The binder covers a stretch of the target's β-sheet, rich in aromatic residues and histidines, along with neighbouring loops and helices that carry both acidic and basic side chains. The target is an 8-oxo-dGTP diphosphatase from Bacillota, and the binder is a 69-residue minibinder. All structures here are computed, and every effect on binding is predicted from them rather than measured.

Target sequence: MEIWNAYTADGQLTDHTLTRGESIPDGLYHLVVECIIRHHDGSTLFMKRDSTKPSYPNYYEATAGGSALFGEIAEQAILREVREETGIELTVDQLRHHTHFVAHDDQCIFHCYWAETDWDKAAIQLQANETSNYIWVPQEKLKDFLETELVIPSQKDYVERLFLES

Starting binder sequence: MKKKEKKMEVLGYEFLLIDDPSTGFSSNDEDAVVLAFMFLNRALRKKGLLDPKKFKKNYEEILEELKKR

Predicted structure:
Amino acid sequence: MEIWNAYTADGQLTDHTLTRGESIPDGLYHLVVECIIRHHDGSTLFMKRDSTKPSYPNYYEATAGGSALFGEIAEQAILREVREETGIELTVDQLRHHTHFVAHDDQCIFHCYWAETDWDKAAIQLQANETSNYIWVPQEKLKDFLETELVIPSQKDYVERLFLES
Amino acid sequence: MKKKEKKMEVLGYEFLLIDDPSTGFSSNDEDAVVLAFMFLNRALRKKGLLDPKKFKKNYEEILEELKKR
Repeated sequence: MEIWNAYTADGQLTDHTLTRGESIPDGLYHLVVECIIRHHDGSTLFMKRDSTKPSYPNYYEATAGGSALFGEIAEQAILREVREETGIELTVDQLRHHTHFVAHDDQCIFHCYWAETDWDKAAIQLQANETSNYIWVPQEKLKDFLETELVIPSQKDYVERLFLES
Repeated sequence: MKKKEKKMEVLGYEFLLIDDPSTGFSSNDEDAVVLAFMFLNRALRKKGLLDPKKFKKNYEEILEELKKR
């Protein structure tokens, strides 16, 4: 059973809790954190979704993330989610809070990060039945990668806007 | 307060974006929609609610509508 802190739409912590899989009362939101991971050398990490995934099989995605658990603040949640999904150990000082938004229909508040790391690029951990591969895409190859590989379309657009100047 | 809140409605979708200027993120309508859809896509996938074909169609229709403005 997964438990979340409950927030108001403007981000104020309440004394309520929410349970994953149960309906969320009107006016309450849970926190979702997302992070794009860059290396100090300018490369960007993409994880390849396993062929058995129900959506976007064999697509690359640039983000790690998930719901913040009860008792976590956003930074704690992102460090945990990145470690679980990639094996990378980040510290808070490596995080850049990019922005946040409220998705009213999903009753979520999203905190969007990117991170810079000097992690060993070969030390990425794959999750059986979740990810089948990874790639660190150098900055000079990023445009070609996004044009030639299967990348989740909204993440392709976002990475282009964030890291590829016009 | 320097935070920006942007409420917008396109093709029946309602968005509330809170842009924190300390992060330098763009606030134009297209960028805001791209960001919101990126995170919504991931949230729906994790909940098992995503239909990728329908989601892509809705996303493309919203972006085309914004270009007409």

Carrying M38Q+F39K+N41D in round one, the binder is predicted to bind less well than the starting design. Its first helix trades two hydrophobic side chains for polar ones and gains an acid. Losing nonpolar surface may be the cost, but neither design can be placed reliably on the target.

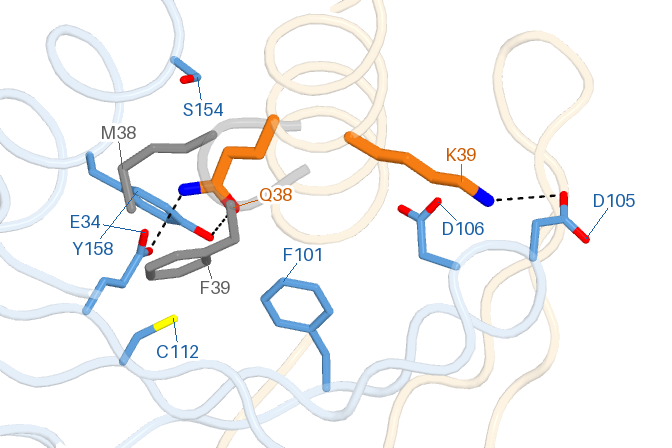
Binder edits M38Q and F39K, with old side chains in gray, new ones in orange, and target residues including Glu34, Phe101 and Tyr158 in blue. These views use one predicted model apiece and draw its polar contacts as dashes; the text goes by what most predictions agree on, which may be fewer bonds.

Round two, R42A, gives a loss in predicted affinity against the start. Alanine strips a long, positively charged side chain from the first helix, though without a dependable pose no particular contact can be blamed.

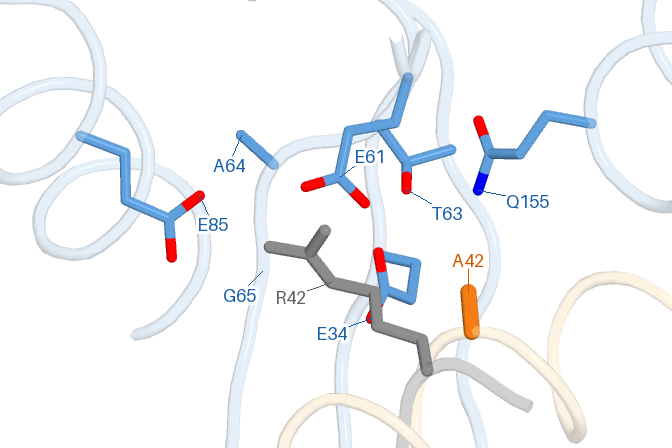
R42A, with target residues including Glu34, Glu61 and Gly65.

With L16V+R42Y in round three, modelled engagement of the target wanes. A side chain in the binder's second strand shrinks, and a helical arginine becomes a neutral aromatic. The pose remains uncertain, and the two effects cannot be separated.

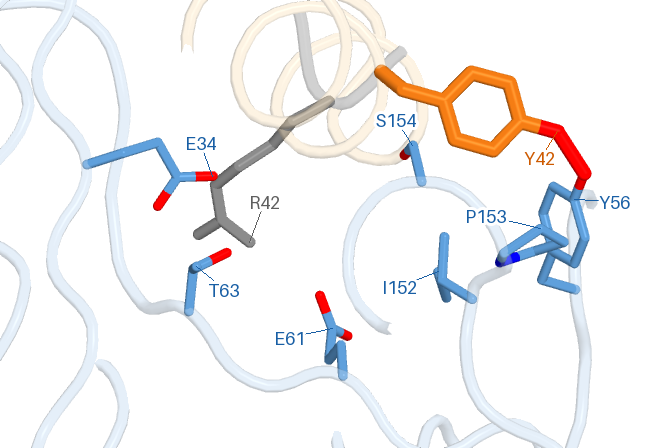
R42Y, with target residues including Glu34, Tyr56 and Glu61.

Carrying D31T+L44V in round four, the binder is impaired in predicted binding, so the start remains the best design so far. Both edits put β-branched residues in the first helix, which may destabilize it, but there are no trustworthy contacts to consult.

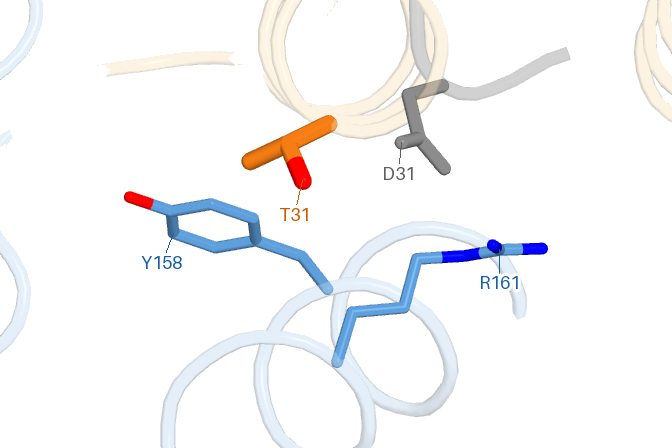
D31T, with target Tyr158 and Arg161.

Round five, K56D, gives a large gain in predicted affinity. The binder now takes a defined pose, in which Asp56 of its second helix hydrogen-bonds to target Tyr56 and rests against that ring and target Pro153. A short hydrogen-bond acceptor seems to suit this spot better than a long, positive lysine. K56D is carried forward.

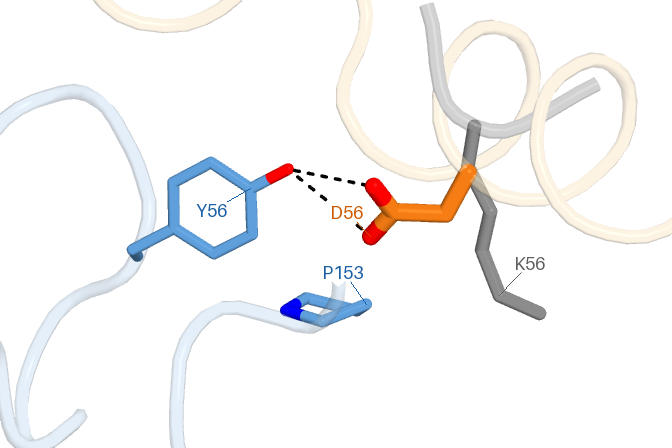
K56D, with target Tyr56 and Pro153.

With L17R+A43P+D56L in round six, modelled engagement falls sharply, and the edits are dropped. Beforehand, binder Leu17 lies against target Phe101, Ala43 grazes target Asp106, and Asp56 bonds to target Tyr56. Afterwards there is no reliable pose. A charge at a nonpolar contact, a proline within a helix and the loss of an acceptor could each contribute.

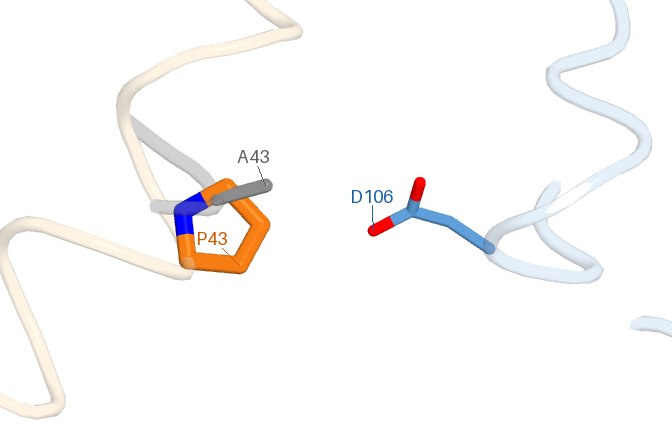
A43P laid onto the earlier design's pose, with target Asp106.

Carrying E14N+L17F in round seven, the binder improves in predicted binding. In its second strand, Asn14 keeps the backbone hydrogen bonds to target His104 and Asp105 and adds a side-chain bond to Asp105, while Phe17 meets target Phe101 as leucine did. A neutral amide plausibly suits the acidic neighbour, though neither edit is tested alone. Both are kept, even though binder Ile18 loses a backbone bond to target Thr99 and binder Lys46 nears the like-charged target Arg20.

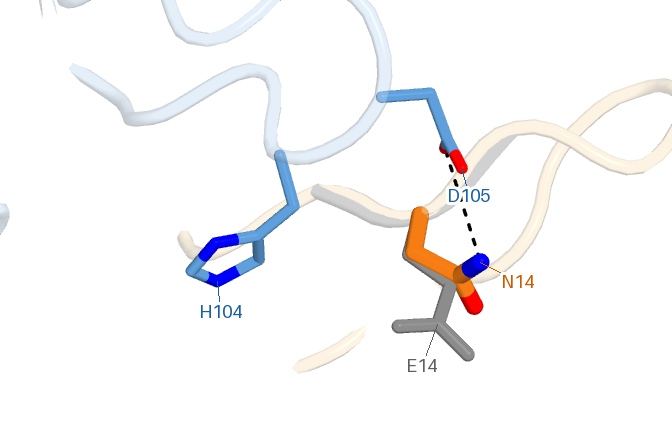
E14N, with target His104 and Asp105.

Round eight, N41H+F55M, gives a large loss in predicted affinity. In the best design so far, binder Asn41 sits against target Tyr56 and hydrogen-bonds to it, while binder Phe55 only brushes it. The variant has no dependable pose. Histidine may fit poorly in place of the amide, although F55M could also disturb the binder's fold.

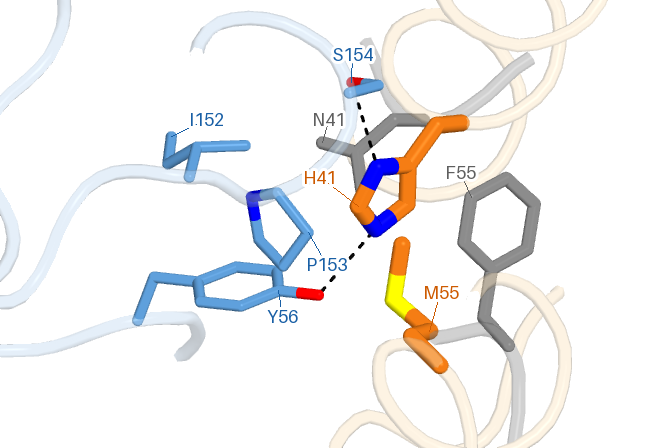
N41H and F55M, with target Tyr56, Ile152, Pro153 and Ser154.

With N14W+P52F+L63Y in round nine, modelled engagement wanes steeply. Before the edits, binder Asn14 bonds to target His104 and Asp105, Pro52 leans on target Tyr56, and Leu63 just reaches target Asp157. Three bulky aromatics may crowd these sites, but the variant's placement is too uncertain to tell.

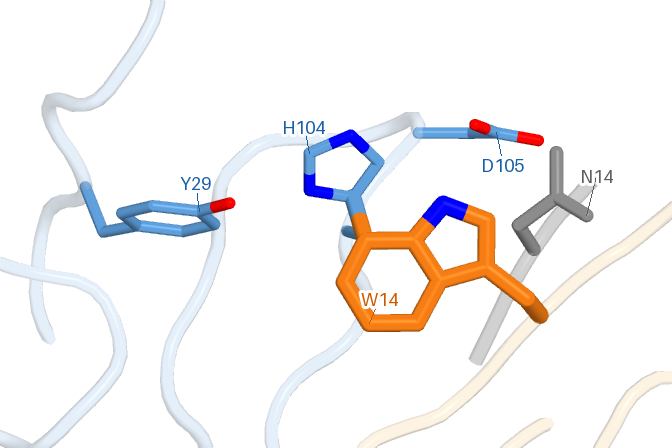
N14W, with target Tyr29, His104 and Asp105.

Carrying F39I alone in round ten, the binder is predicted to bind far less well. Phe39, in its first helix, nestles among target Phe101, Ala103, Asp106, Cys108 and Phe110. Isoleucine keeps the two phenylalanines but exchanges the rest for Glu34 and Cys112. Binder Lys47 also loses its salt bridge to target Asp106, and binder Phe25 leaves target His98. New contacts from binder Arg42 to target Glu34 and Gly65 do not compensate, suggesting that the pocket needs the reach and flat face of the ring.

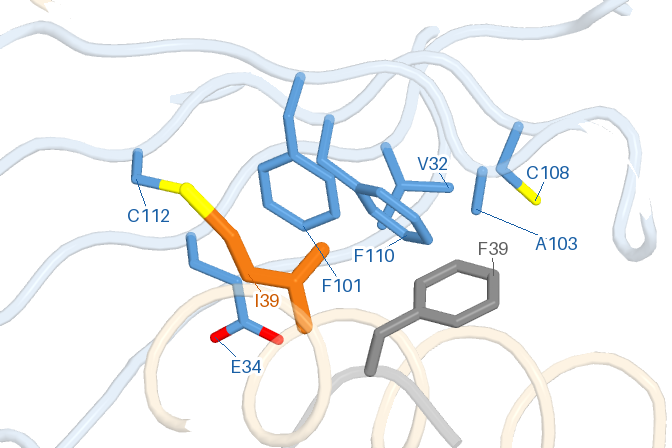
F39I, with target residues including Phe101, Ala103, Cys108 and Phe110.

Round eleven, F39I+D56I, gives a large loss in predicted affinity. The binder gives up both the ring beside target Phe110 and the acceptor for target Tyr56, and no longer settles into a clear pose. F39I is already damaging alone, so the share due to D56I is unknown.

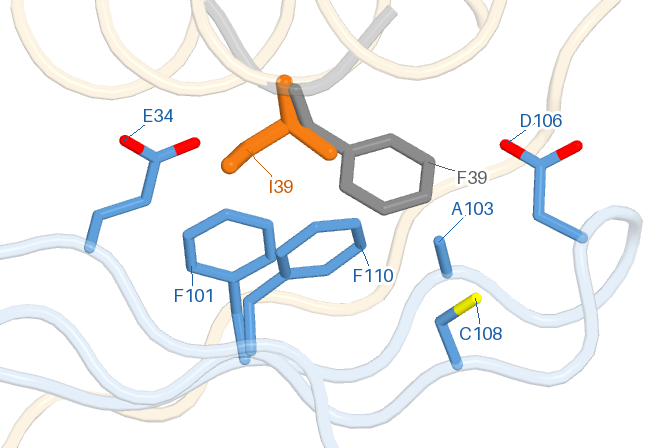
F39I, with target residues including Phe101, Asp106 and Phe110.

With L16T+S27T+N28T in round twelve, modelled engagement intensifies. Binder Thr16 retains the backbone pairing with target Val102 and adds a hydrogen bond and packing with target His104. In the binder's loop, Thr27 lightly touches target Thr99 where serine had no lasting contact, and Thr28 preserves the bond to target Arg161. The His104 contact is a plausible source of the gain, but no variant isolates it. All three edits are carried forward.

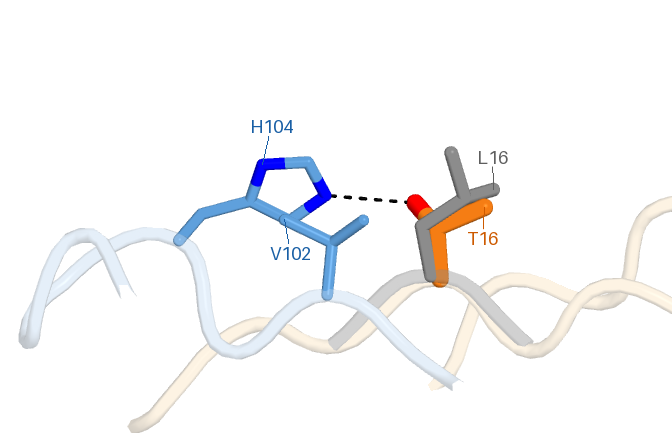
L16T, with target Val102 and His104.

Carrying M38L+R45Q in round thirteen, the binder is essentially unchanged in predicted binding. Its Leu38 keeps methionine's contacts with target Gln155 and Tyr158 but loses Glu34. Its Gln45 replaces a repulsion from target Arg49 with a hydrogen bond, yet forfeits the salt bridge to target Glu61. Gains and losses may cancel, and neither edit is kept.

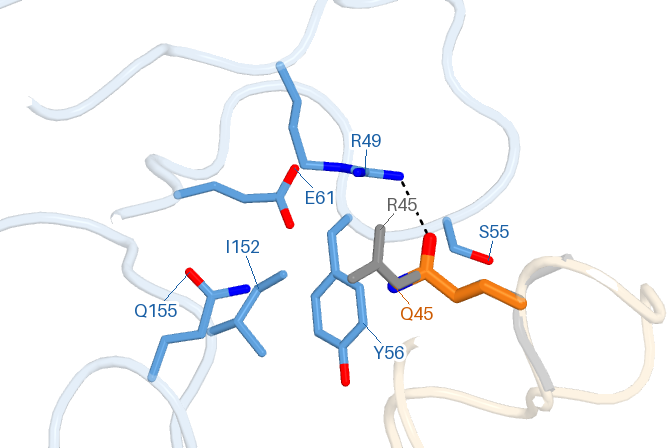
R45Q, with target residues including Arg49, Tyr56 and Glu61.

Round fourteen, E9K+S22E+I62A, gives no appreciable change in predicted affinity. These positions, in the binder's first strand, a loop and the second helix, make no persistent target contact before or after, which probably explains their tolerance. The best design so far stands.

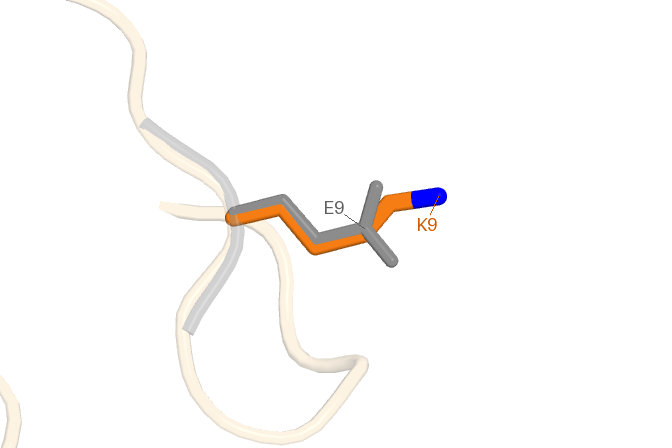
E9K, with no target residue close enough to be drawn.

With F25W+Y59F in round fifteen, modelled engagement persists at about the same level. Binder Trp25 holds on to target His98 but loses Thr99. Binder Phe59 still lies against target Pro153, Ser154 and Asp157, without tyrosine's hydrogen bond to Asp157, so the ring may matter more than its hydroxyl. Neither edit is retained.

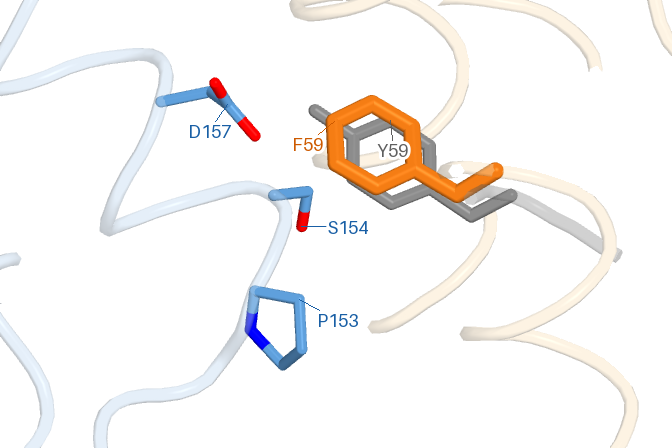
Y59F, with target Pro153, Ser154 and Asp157.

Carrying M38Y+P52L in round sixteen, the binder is impaired in predicted binding. Its Tyr38 gains hydrogen bonds to target Glu34 and Thr63 but leaves Tyr158, and its Leu52 loses target Ser55. Binder Leu50 and Asp56 no longer pack against target Tyr56, and the salt bridge from binder Arg45 to target Glu61 breaks. These losses appear to outweigh the new bonds.

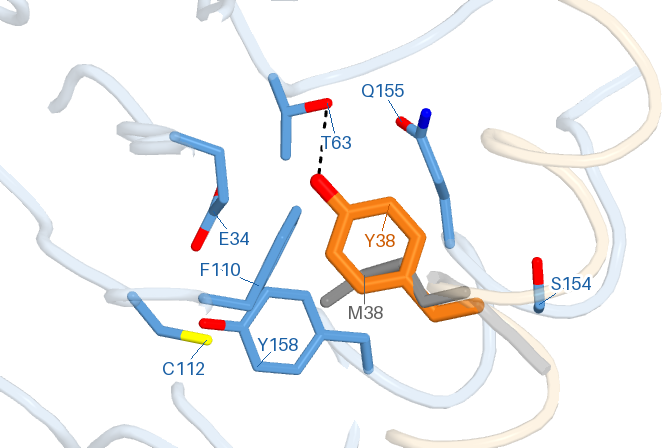
M38Y, with target residues including Glu34, Thr63, Phe110 and Tyr158.

The best design overall carries E14N+L16T+L17F+S27T+N28T+K56D and is predicted to bind far better than the start.

Final binder sequence: MKKKEKKMEVLGYNFTFIDDPSTGFSTTDEDAVVLAFMFLNRALRKKGLLDPKKFDKNYEEILEELKKR

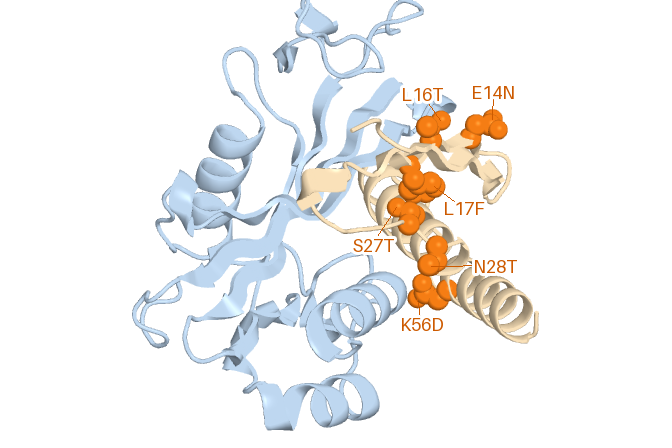
The whole final complex, with the target in pale blue, the binder in pale orange and side chains that differ from the start as orange spheres.

The predictions favor a binder strand whose backbone at positions 14, 16 and 18 pairs with target His104, Val102 and His100. Small, neutral polar side chains at 14 and 16 and phenylalanine at 17 accompany gains, though only in combined edits. The clearest preferences are for binder Phe39 in the pocket lined by target Phe101 and Phe110, and binder Asp56 beside target Tyr56, a residue that binder Asn41 also holds. Arginine is favored at binder position 42, where it forms a salt bridge with target Glu34 in the final model. Binder Glu30 and Asp31 likewise pair with target Arg161, while a nonpolar residue at binder position 38 and an aromatic at 59 cover the target helix bearing Asp157 and Tyr158.

Binder positions 9, 22 and 62 appear tolerant. The predictions disfavor isoleucine at 39 and lysine at 56 and, less certainly, hydrophobic residues at 56, proline within the first helix and added bulk around target Tyr56.